# A nanobody against an HxlR-type helix-turn-helix protein

A largely helical surface that mixes nonpolar side chains with charged ones poses a chemical problem: a binder has to cover the oily parts while leaving each charge with either water or a partner. The target here, an HTH hxlR-type domain-containing protein from Paenibacillaceae, presented such a site. All structures and binding effects described below were computed, and none was measured.

Target sequence, possibly one domain of the protein: MVYNVGKKRGDPMPVQLNECPVEVVISSLSGRWKIPIYRYLYNNNQPVRYSALLRHLPSISKKVLTEQLRELERDGIVERKSYPEPRPKVEYTLTSTGRSMIGFLDKISEWGMKHMLSQKEAQKS

Starting nanobody: QVQLVESGGGLVQAGGSLRLSCAASGSFNFEVVMGWYRQAPGKQRELVAAIDFMEKTGYGDFVKGRFTISRGNAKNTVYLQMNSLSVEDTAVYYCAALVVLPDGSVRIYWGQGTQVTVSS

This is the structural model for those sequences.
């Protein structure tokens, strides 16, 4: 039986890093726009044009959207797709790694919903 | 710091409708869940509706399809559409948000509440 440390995150013993692995994952989705971008891409199931993202997020500037997409691409969550056409077409989609994040995002969602439900016992006005 | 501001409450006749709004502002990494609670005099605060960051929704049992929570695309806003209101729906309605702050901590923020009064 062969185990490959660092190829895929191990359950009880994370790879030795400069930062906690959980903090690295959380930071990859941190910021005002990364979750909304992820949500839109996840729900569309198909590659999405830059202009569609810009229209979906009406408060975002082009500079910020480009920066957010570049960071998501660097982190392996989003991929940029180009098509061989007379005019270049650039679209964005979730990578297989990015799409697989839904598993733990669903768990965060479940935890958050349960935590909110338990707040009826809190004496907060 | 995160602030939640509610609007849309008021007086309505039984059978009527109201739409509540809640806008979140401030510095946070993302909101995990936003929702609405209500509290009538002498009663415990109870969940009305919640929506998570993936737009999955949940409702209190008493809602029975009468209310709908939804998310606006801009300005971190959620809405509560309340239809077929009855006197039993009279309460102060509070917006709440479970958020992840820039330092990584998880906190719940509450609005000041908006009064909904249903007259017969």
């Amino acid at each position: 039986m062969v185990y490959n440390v660092g190829k895929k995150r191990g359950d009880p013993m994370p790879v030795q890093l400069n930062e906690c692995p959980v903090e690295v994952v959380i930071s990859s989705l941190s910021g005002r726009w990364k979750i909304p971008i992820y949500r839109y891409l996840y729900n569309n199931n198909q590659p999405v044009r830059y202009s569609a993202l810009l229209r979906h997020l009406p408060s975002i500037s082009k500079k910020v959207l480009t920066e957010q997409l570049r960071e998501l691409e660097r982190d392996g969550i989003v991929e940029r797709k180009s098509y061989p056409e007379p005019r270049p077409k650039v679209e964005y989609t979730l990578t297989s790694t990015g799409r697989s994040m839904i598993g733990f995002l669903d768990k965060i969602s479940e935890w958050g919903m349960k935590h909110m439900l338990s707040q009826k016992e809190a004496q907060k006005s | 710091q995160v602030q939640l501001v509610e609007s849309g409450g008021g007086l309505v006749q039984a059978g009527g409708s109201l739409r509540l709004s809640c806008a979140a502002s401030g510095s946070f990494n993302f909101e995990v869940v936003m929702g609405w609670y209500r509290q009538a005099p002498g009663k415990q605060r109870e969940l009305v509706a919640a929506i998570d960051f993936m737009e999955k929704t949940g409702y209190g049992d008493f809602v029975k399809g009468r209310f709908t929570i939804s998310r606006g695309n801009a300005k971190n806003t959620v809405y509560l559409q309340m239809n077929s209101l009855s006197v039993e729906d009279t309460a102060v309605y509070y917006c709440a948000a479970l958020v992840v702050l820039p330092d990584g901590s998880v906190r719940i923020y509450w609005g000041q509440g908006t009064q909904v009064t249903v007259s017969s």

Numbering is sequential along each chain, with no antibody scheme applied, and residues belong to the nanobody unless marked as the target's. Each round made one swap in the incumbent, the best design up to that point.

## Round 1: M54->D

With M54->D in CDR2, the variant was expected to be a weaker binder and was dropped. Methionine had only grazed target R39 and I102. The aspartate variant could not be placed reliably, so its contacts were unknown, though a charge may have been unwelcome near the nonpolar target I102.

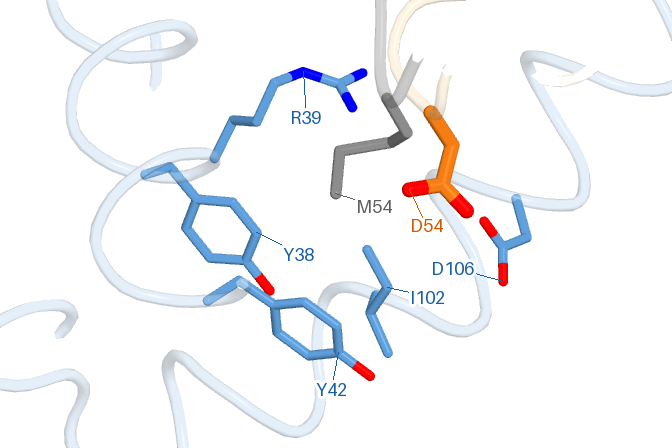
M54->D near target Y38, R39, Y42, I102 and D106, with the old side chain gray, the new one orange and target residues blue. Only one of the repeated predictions is pictured each time, with dashes for its possible hydrogen bonds; the discussion ignores those that don't recur across predictions.

## Round 2: G104->L

The CDR3 swap G104->L was expected to give a stronger binder, which became the incumbent. Glycine had made no lasting contact, whereas leucine lay against target E23 and I26. It probably helped by covering that isoleucine and the nonpolar stem of the glutamate.

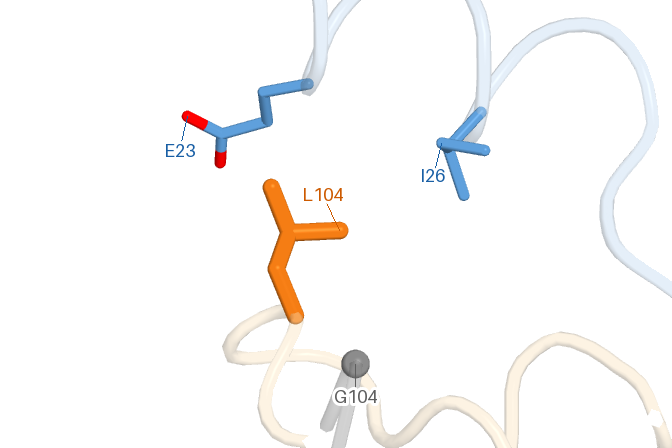
G104->L beside target E23 and I26.

## Round 3: V106->I

V106->I in CDR3 left predicted binding about the same, and valine stayed. Both side chains rested on target W111, so the extra carbon found no new partner.

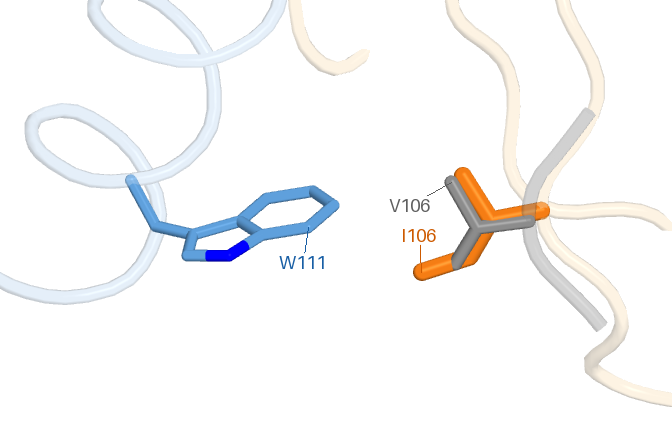
V106->I beside target W111.

## Round 4: F30->L

The CDR1 variant F30->L was expected to bind about as well as the incumbent and was not kept. Phenylalanine had leaned on target I26; leucine met target I35 instead, while L98 gained contact with target M116. One nonpolar contact apparently stood in for another.

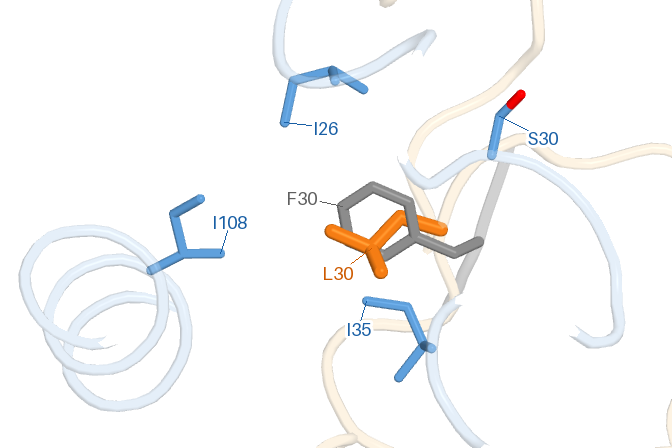
F30->L among target I26, S30, I35 and I108.

## Round 5: V106->A

Little change in binding was predicted for V106->A, so valine again remained. Even alanine reached target W111. Together with the isoleucine result, this suggested that the contact tolerated aliphatic side chains of different sizes.

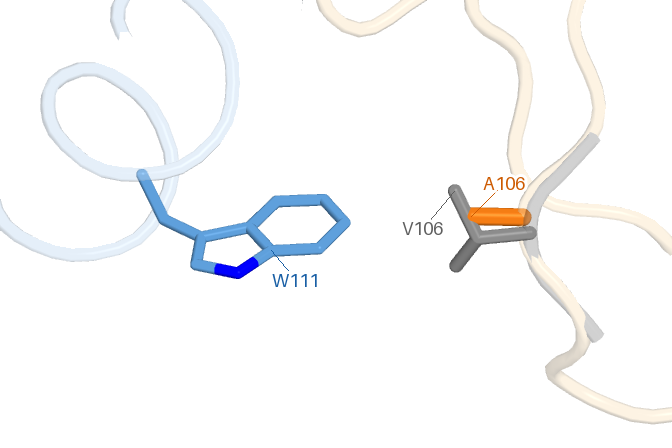
V106->A next to target W111.

## Round 6: T57->S

T57->S in CDR2 made no appreciable difference to expected binding and was set aside. Threonine had merely brushed target M113, and serine had no persistent partner, so the missing methyl group had probably contributed little.

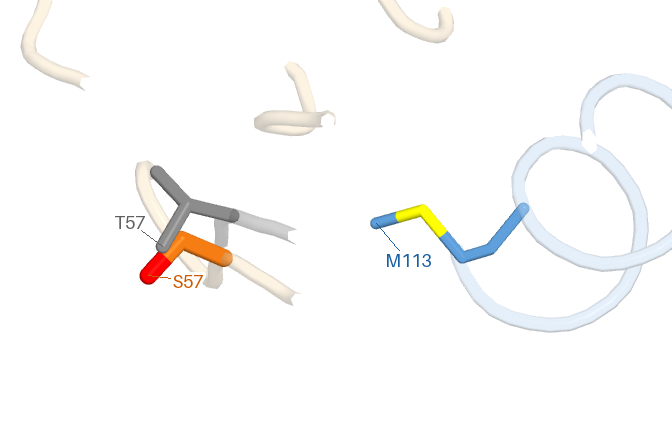
T57->S near target M113.

## Round 7: N29->L

After N29->L in CDR1, predicted binding was level with the incumbent's, and asparagine stayed. Leucine still touched target S30 but no longer target I26, and L98 picked up target M116. The hydrogen bond to target G31 survived, plausibly because it joined two backbones and needed no particular side chain.

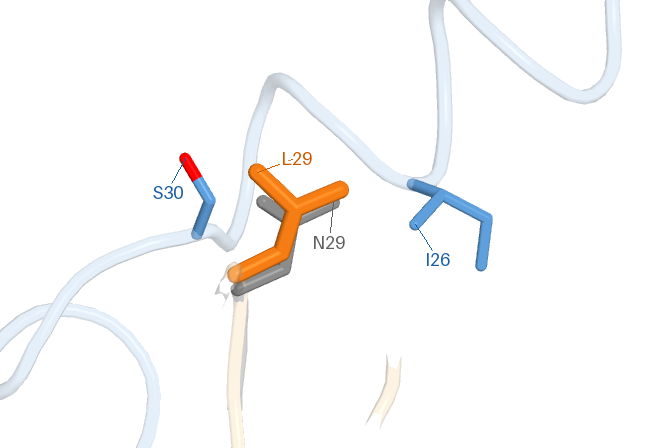
N29->L beside target I26 and S30.

## Round 8: G58->K

The variant carrying G58->K in CDR2 was expected to be a stronger binder and took over as incumbent. Glycine had scarcely reached target M113, but lysine lay across both target M113 and L117. Its long hydrocarbon stem, more than its charge, probably suited these nonpolar partners. L98 also gained target M116, although that contact had appeared in earlier rounds without a net benefit.

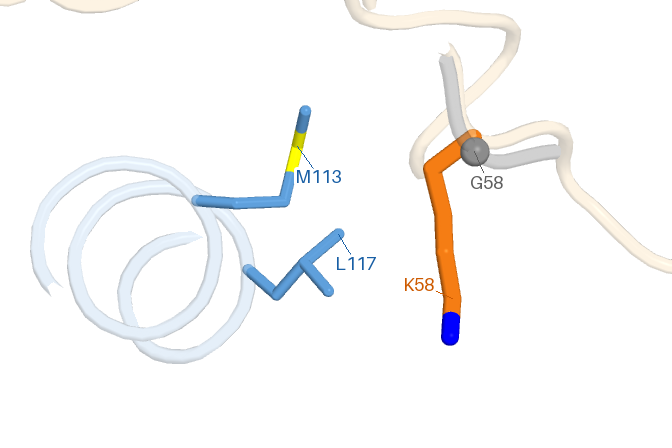
G58->K alongside target M113 and L117.

## Round 9: F30->T

A weaker binder was expected from F30->T, and the swap was rejected. In this incumbent, phenylalanine spanned target I26 and I35, while threonine only skimmed the latter, probably being too short and polar. Y37 gained target L117 but lost its hydrogen bond to the backbone of target M116. F53 also parted from target I108, and K58 from target L117.

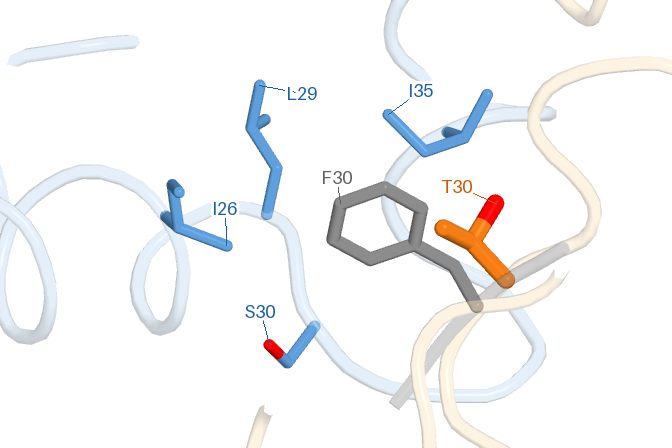
F30->T among target I26, L29, S30 and I35.

## Round 10: D52->S

D52->S in CDR2 was predicted to be roughly neutral and was not carried forward. Serine preserved the hydrogen bond to target S109 but gave up target M113. New contacts, F53 with target S109 and M54 with target L105, may have offset the loss of K56's salt bridge to target D106 and W110's contact with target Q123.

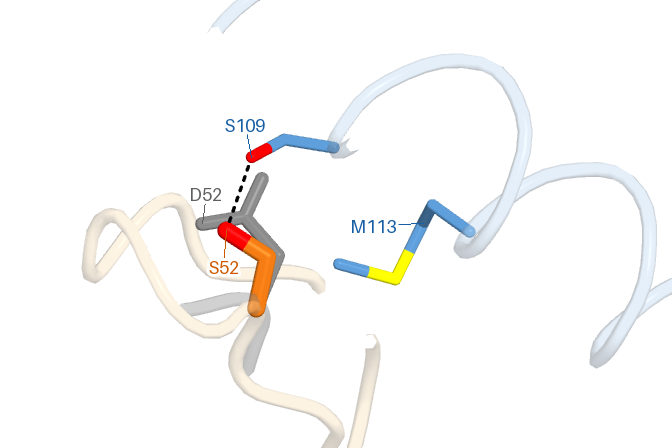
D52->S beside target S109 and M113.

## Round 11: F30->Y

With F30->Y, the nanobody was expected to be a weaker binder, so phenylalanine stayed. Tyrosine kept target I35, but both it and L104 lost target I26. The backbone hydrogen bond between N29 and target G31 also disappeared, although Y37 gained target L117. The added hydroxyl may have fitted poorly in this nonpolar spot and disturbed its neighbours.

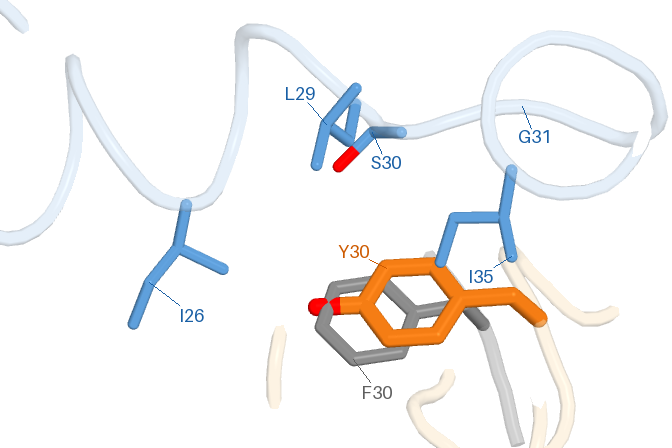
F30->Y among target I26, L29, S30, G31 and I35.

## Round 12: K56->A

K56->A in CDR2 was expected to yield a weaker binder and was discarded. Lysine had formed a salt bridge with target D106, whereas alanine only grazed target M113; W110 also lost target Q123. Removing the positive charge beside the target's aspartate was a likely cost, although round 10 had lost the bridge itself without a net penalty.

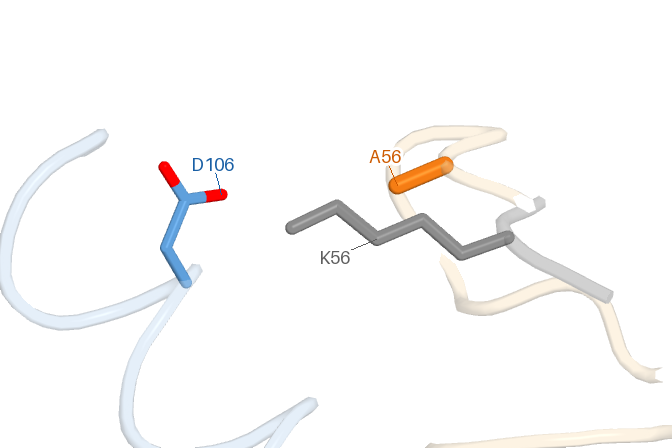
K56->A near target D106.

## Round 13: M34->I

Expected binding hardly moved with M34->I in CDR1, and the incumbent stood. Methionine had made marginal contact with target M116, and isoleucine made none consistently. A new contact between A74 and target P58 brought no evident advantage.

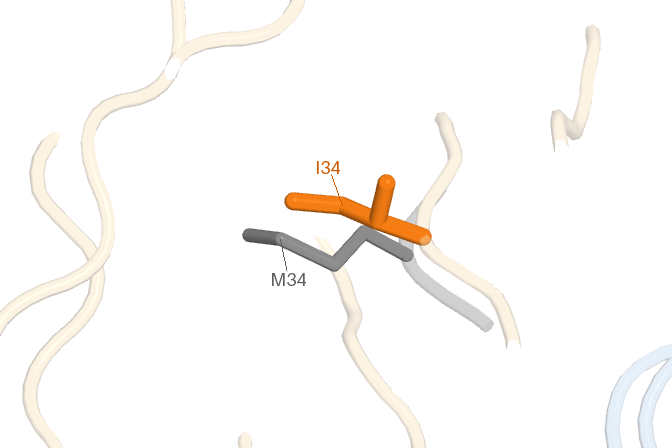
M34->I, with no target residue close enough to be drawn.

## Round 14: I51->Y

The CDR2 variant I51->Y was expected to be a weaker binder and was not retained. Either residue just brushed target M113, but with tyrosine the nanobody shifted, bringing D52 near the like-charged target D106. F30 lost target I26, and the hydrogen bonds from N29 to target G31 and from Y37 to target M116 vanished. Y37 gained target L117 and W110 gained target M116, apparently too little to compensate. The bulky ring seemed to do its harm indirectly.

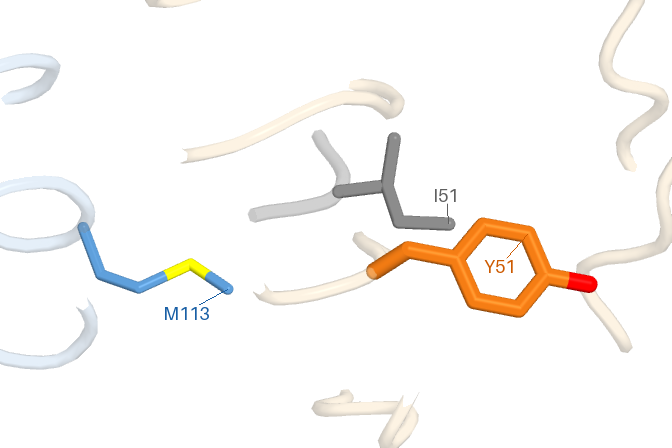
I51->Y near target M113.

## Round 15: V32->I

V32->I in CDR1 gave an essentially unchanged prediction, and valine was retained. Both residues sat against target I108, which the shorter one apparently covered well enough.

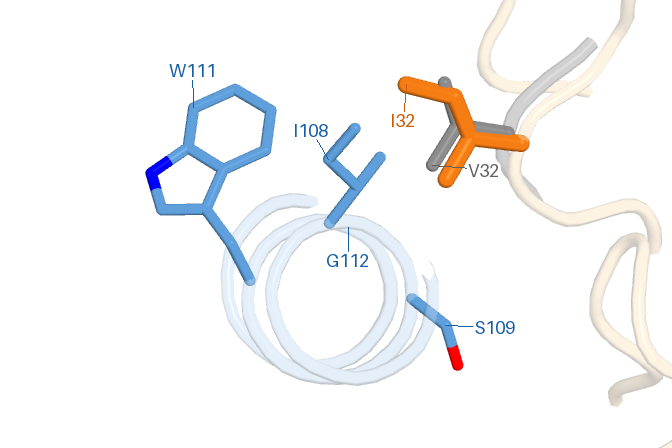
V32->I among target I108, S109, W111 and G112.

## Round 16: M54->Y

A far weaker binder was expected from M54->Y, and it was rejected. Methionine had rested on target R39; tyrosine kept that contact and added target I102, L105 and D106. However, K56 lost its salt bridge to target D106, and K58 lost target M113. The rigid, hydroxyl-bearing ring probably crowded the site at its neighbours' expense.

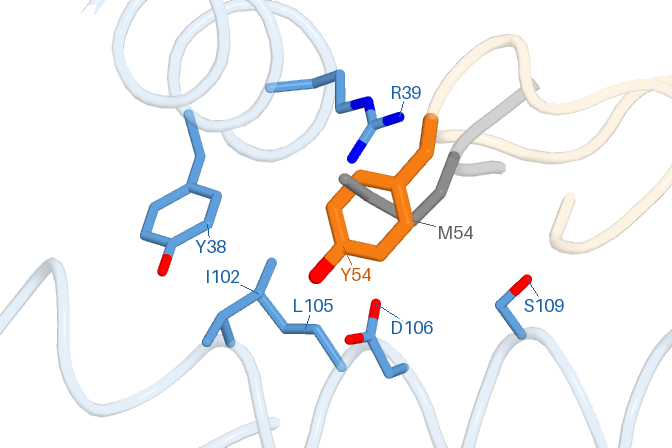
M54->Y among target Y38, R39, I102, L105, D106 and S109.

## Round 17: F28->V

F28->V in CDR1 was expected to make a weaker binder, leaving the incumbent in place. Neither residue touched the target consistently, so direct contacts did not explain the result. Elsewhere, K58 lost target M113 and W110 lost target Q123, while F53 gained target S109. The phenylalanine may have supported the loop's shape.

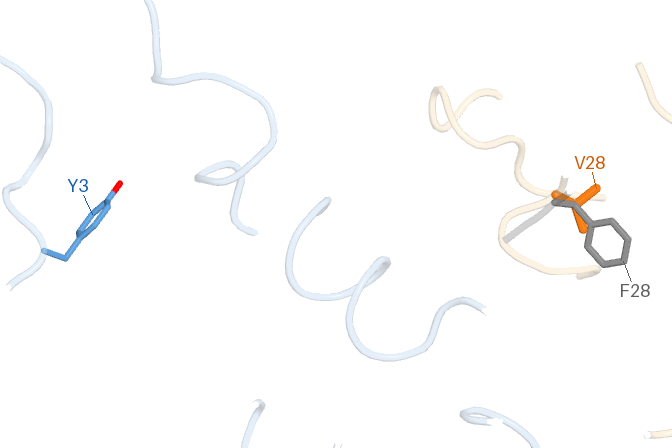
F28->V with target Y3.

## Round 18: M54->L

With M54->L, the variant was expected to be a stronger binder and became the incumbent. Where methionine had leaned on target R39, leucine settled against target I102, L105, D106 and S109. D52 lost its packing against target S109 but kept the hydrogen bond. Uncharged unlike aspartate, and smaller than tyrosine, leucine appeared to fill this partly nonpolar patch while sparing the K56 salt bridge.

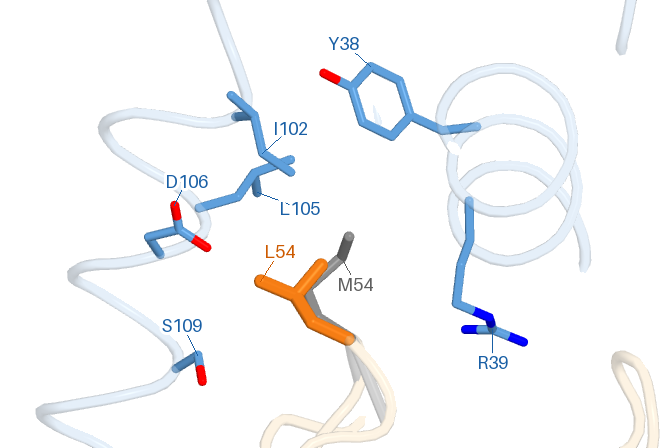
M54->L among target Y38, R39, I102, L105, D106 and S109.

## The resulting design

The best design combined G104->L, G58->K and M54->L. It was expected to be a far stronger binder than the start, and its interface was modelled with moderate confidence.

Final sequence: QVQLVESGGGLVQAGGSLRLSCAASGSFNFEVVMGWYRQAPGKQRELVAAIDFLEKTKYGDFVKGRFTISRGNAKNTVYLQMNSLSVEDTAVYYCAALVVLPDLSVRIYWGQGTQVTVSS

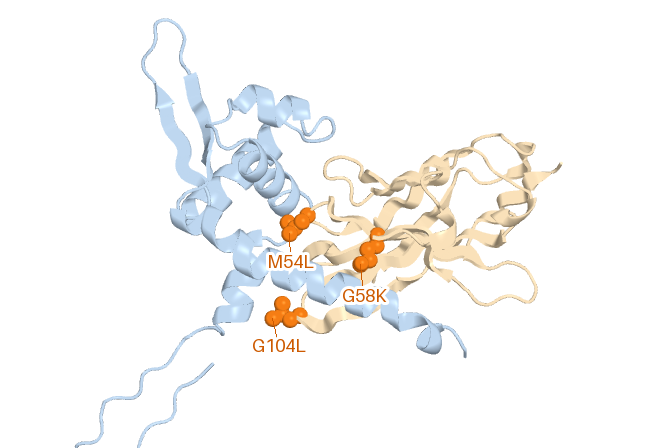
The whole final complex, with the target pale blue, the nanobody pale orange and side chains that differ from the start as orange spheres.

## What this target wants

The predictions favored nonpolar coverage of the target's helices: leucine at 104 against target E23 and I26, leucine at 54 against target I102 and L105, and lysine's long chain at 58 across target M113 and L117. Position 30 did best with a sizeable, wholly nonpolar residue, phenylalanine or leucine. F53 and L98 supplied further packing but were never varied.

Among polar contacts, the predictions favored lysine at 56 opposite target D106, and accepted aspartate or serine at 52 as a hydrogen-bond partner for target S109. Positions 29, 32, 34, 57 and 106 tolerated the swaps tried.

They disfavored aspartate and especially tyrosine at 54, threonine or tyrosine at 30, and alanine at 56. They also disfavored tyrosine at 51 and valine at 28, even though those positions made little or no contact with the target.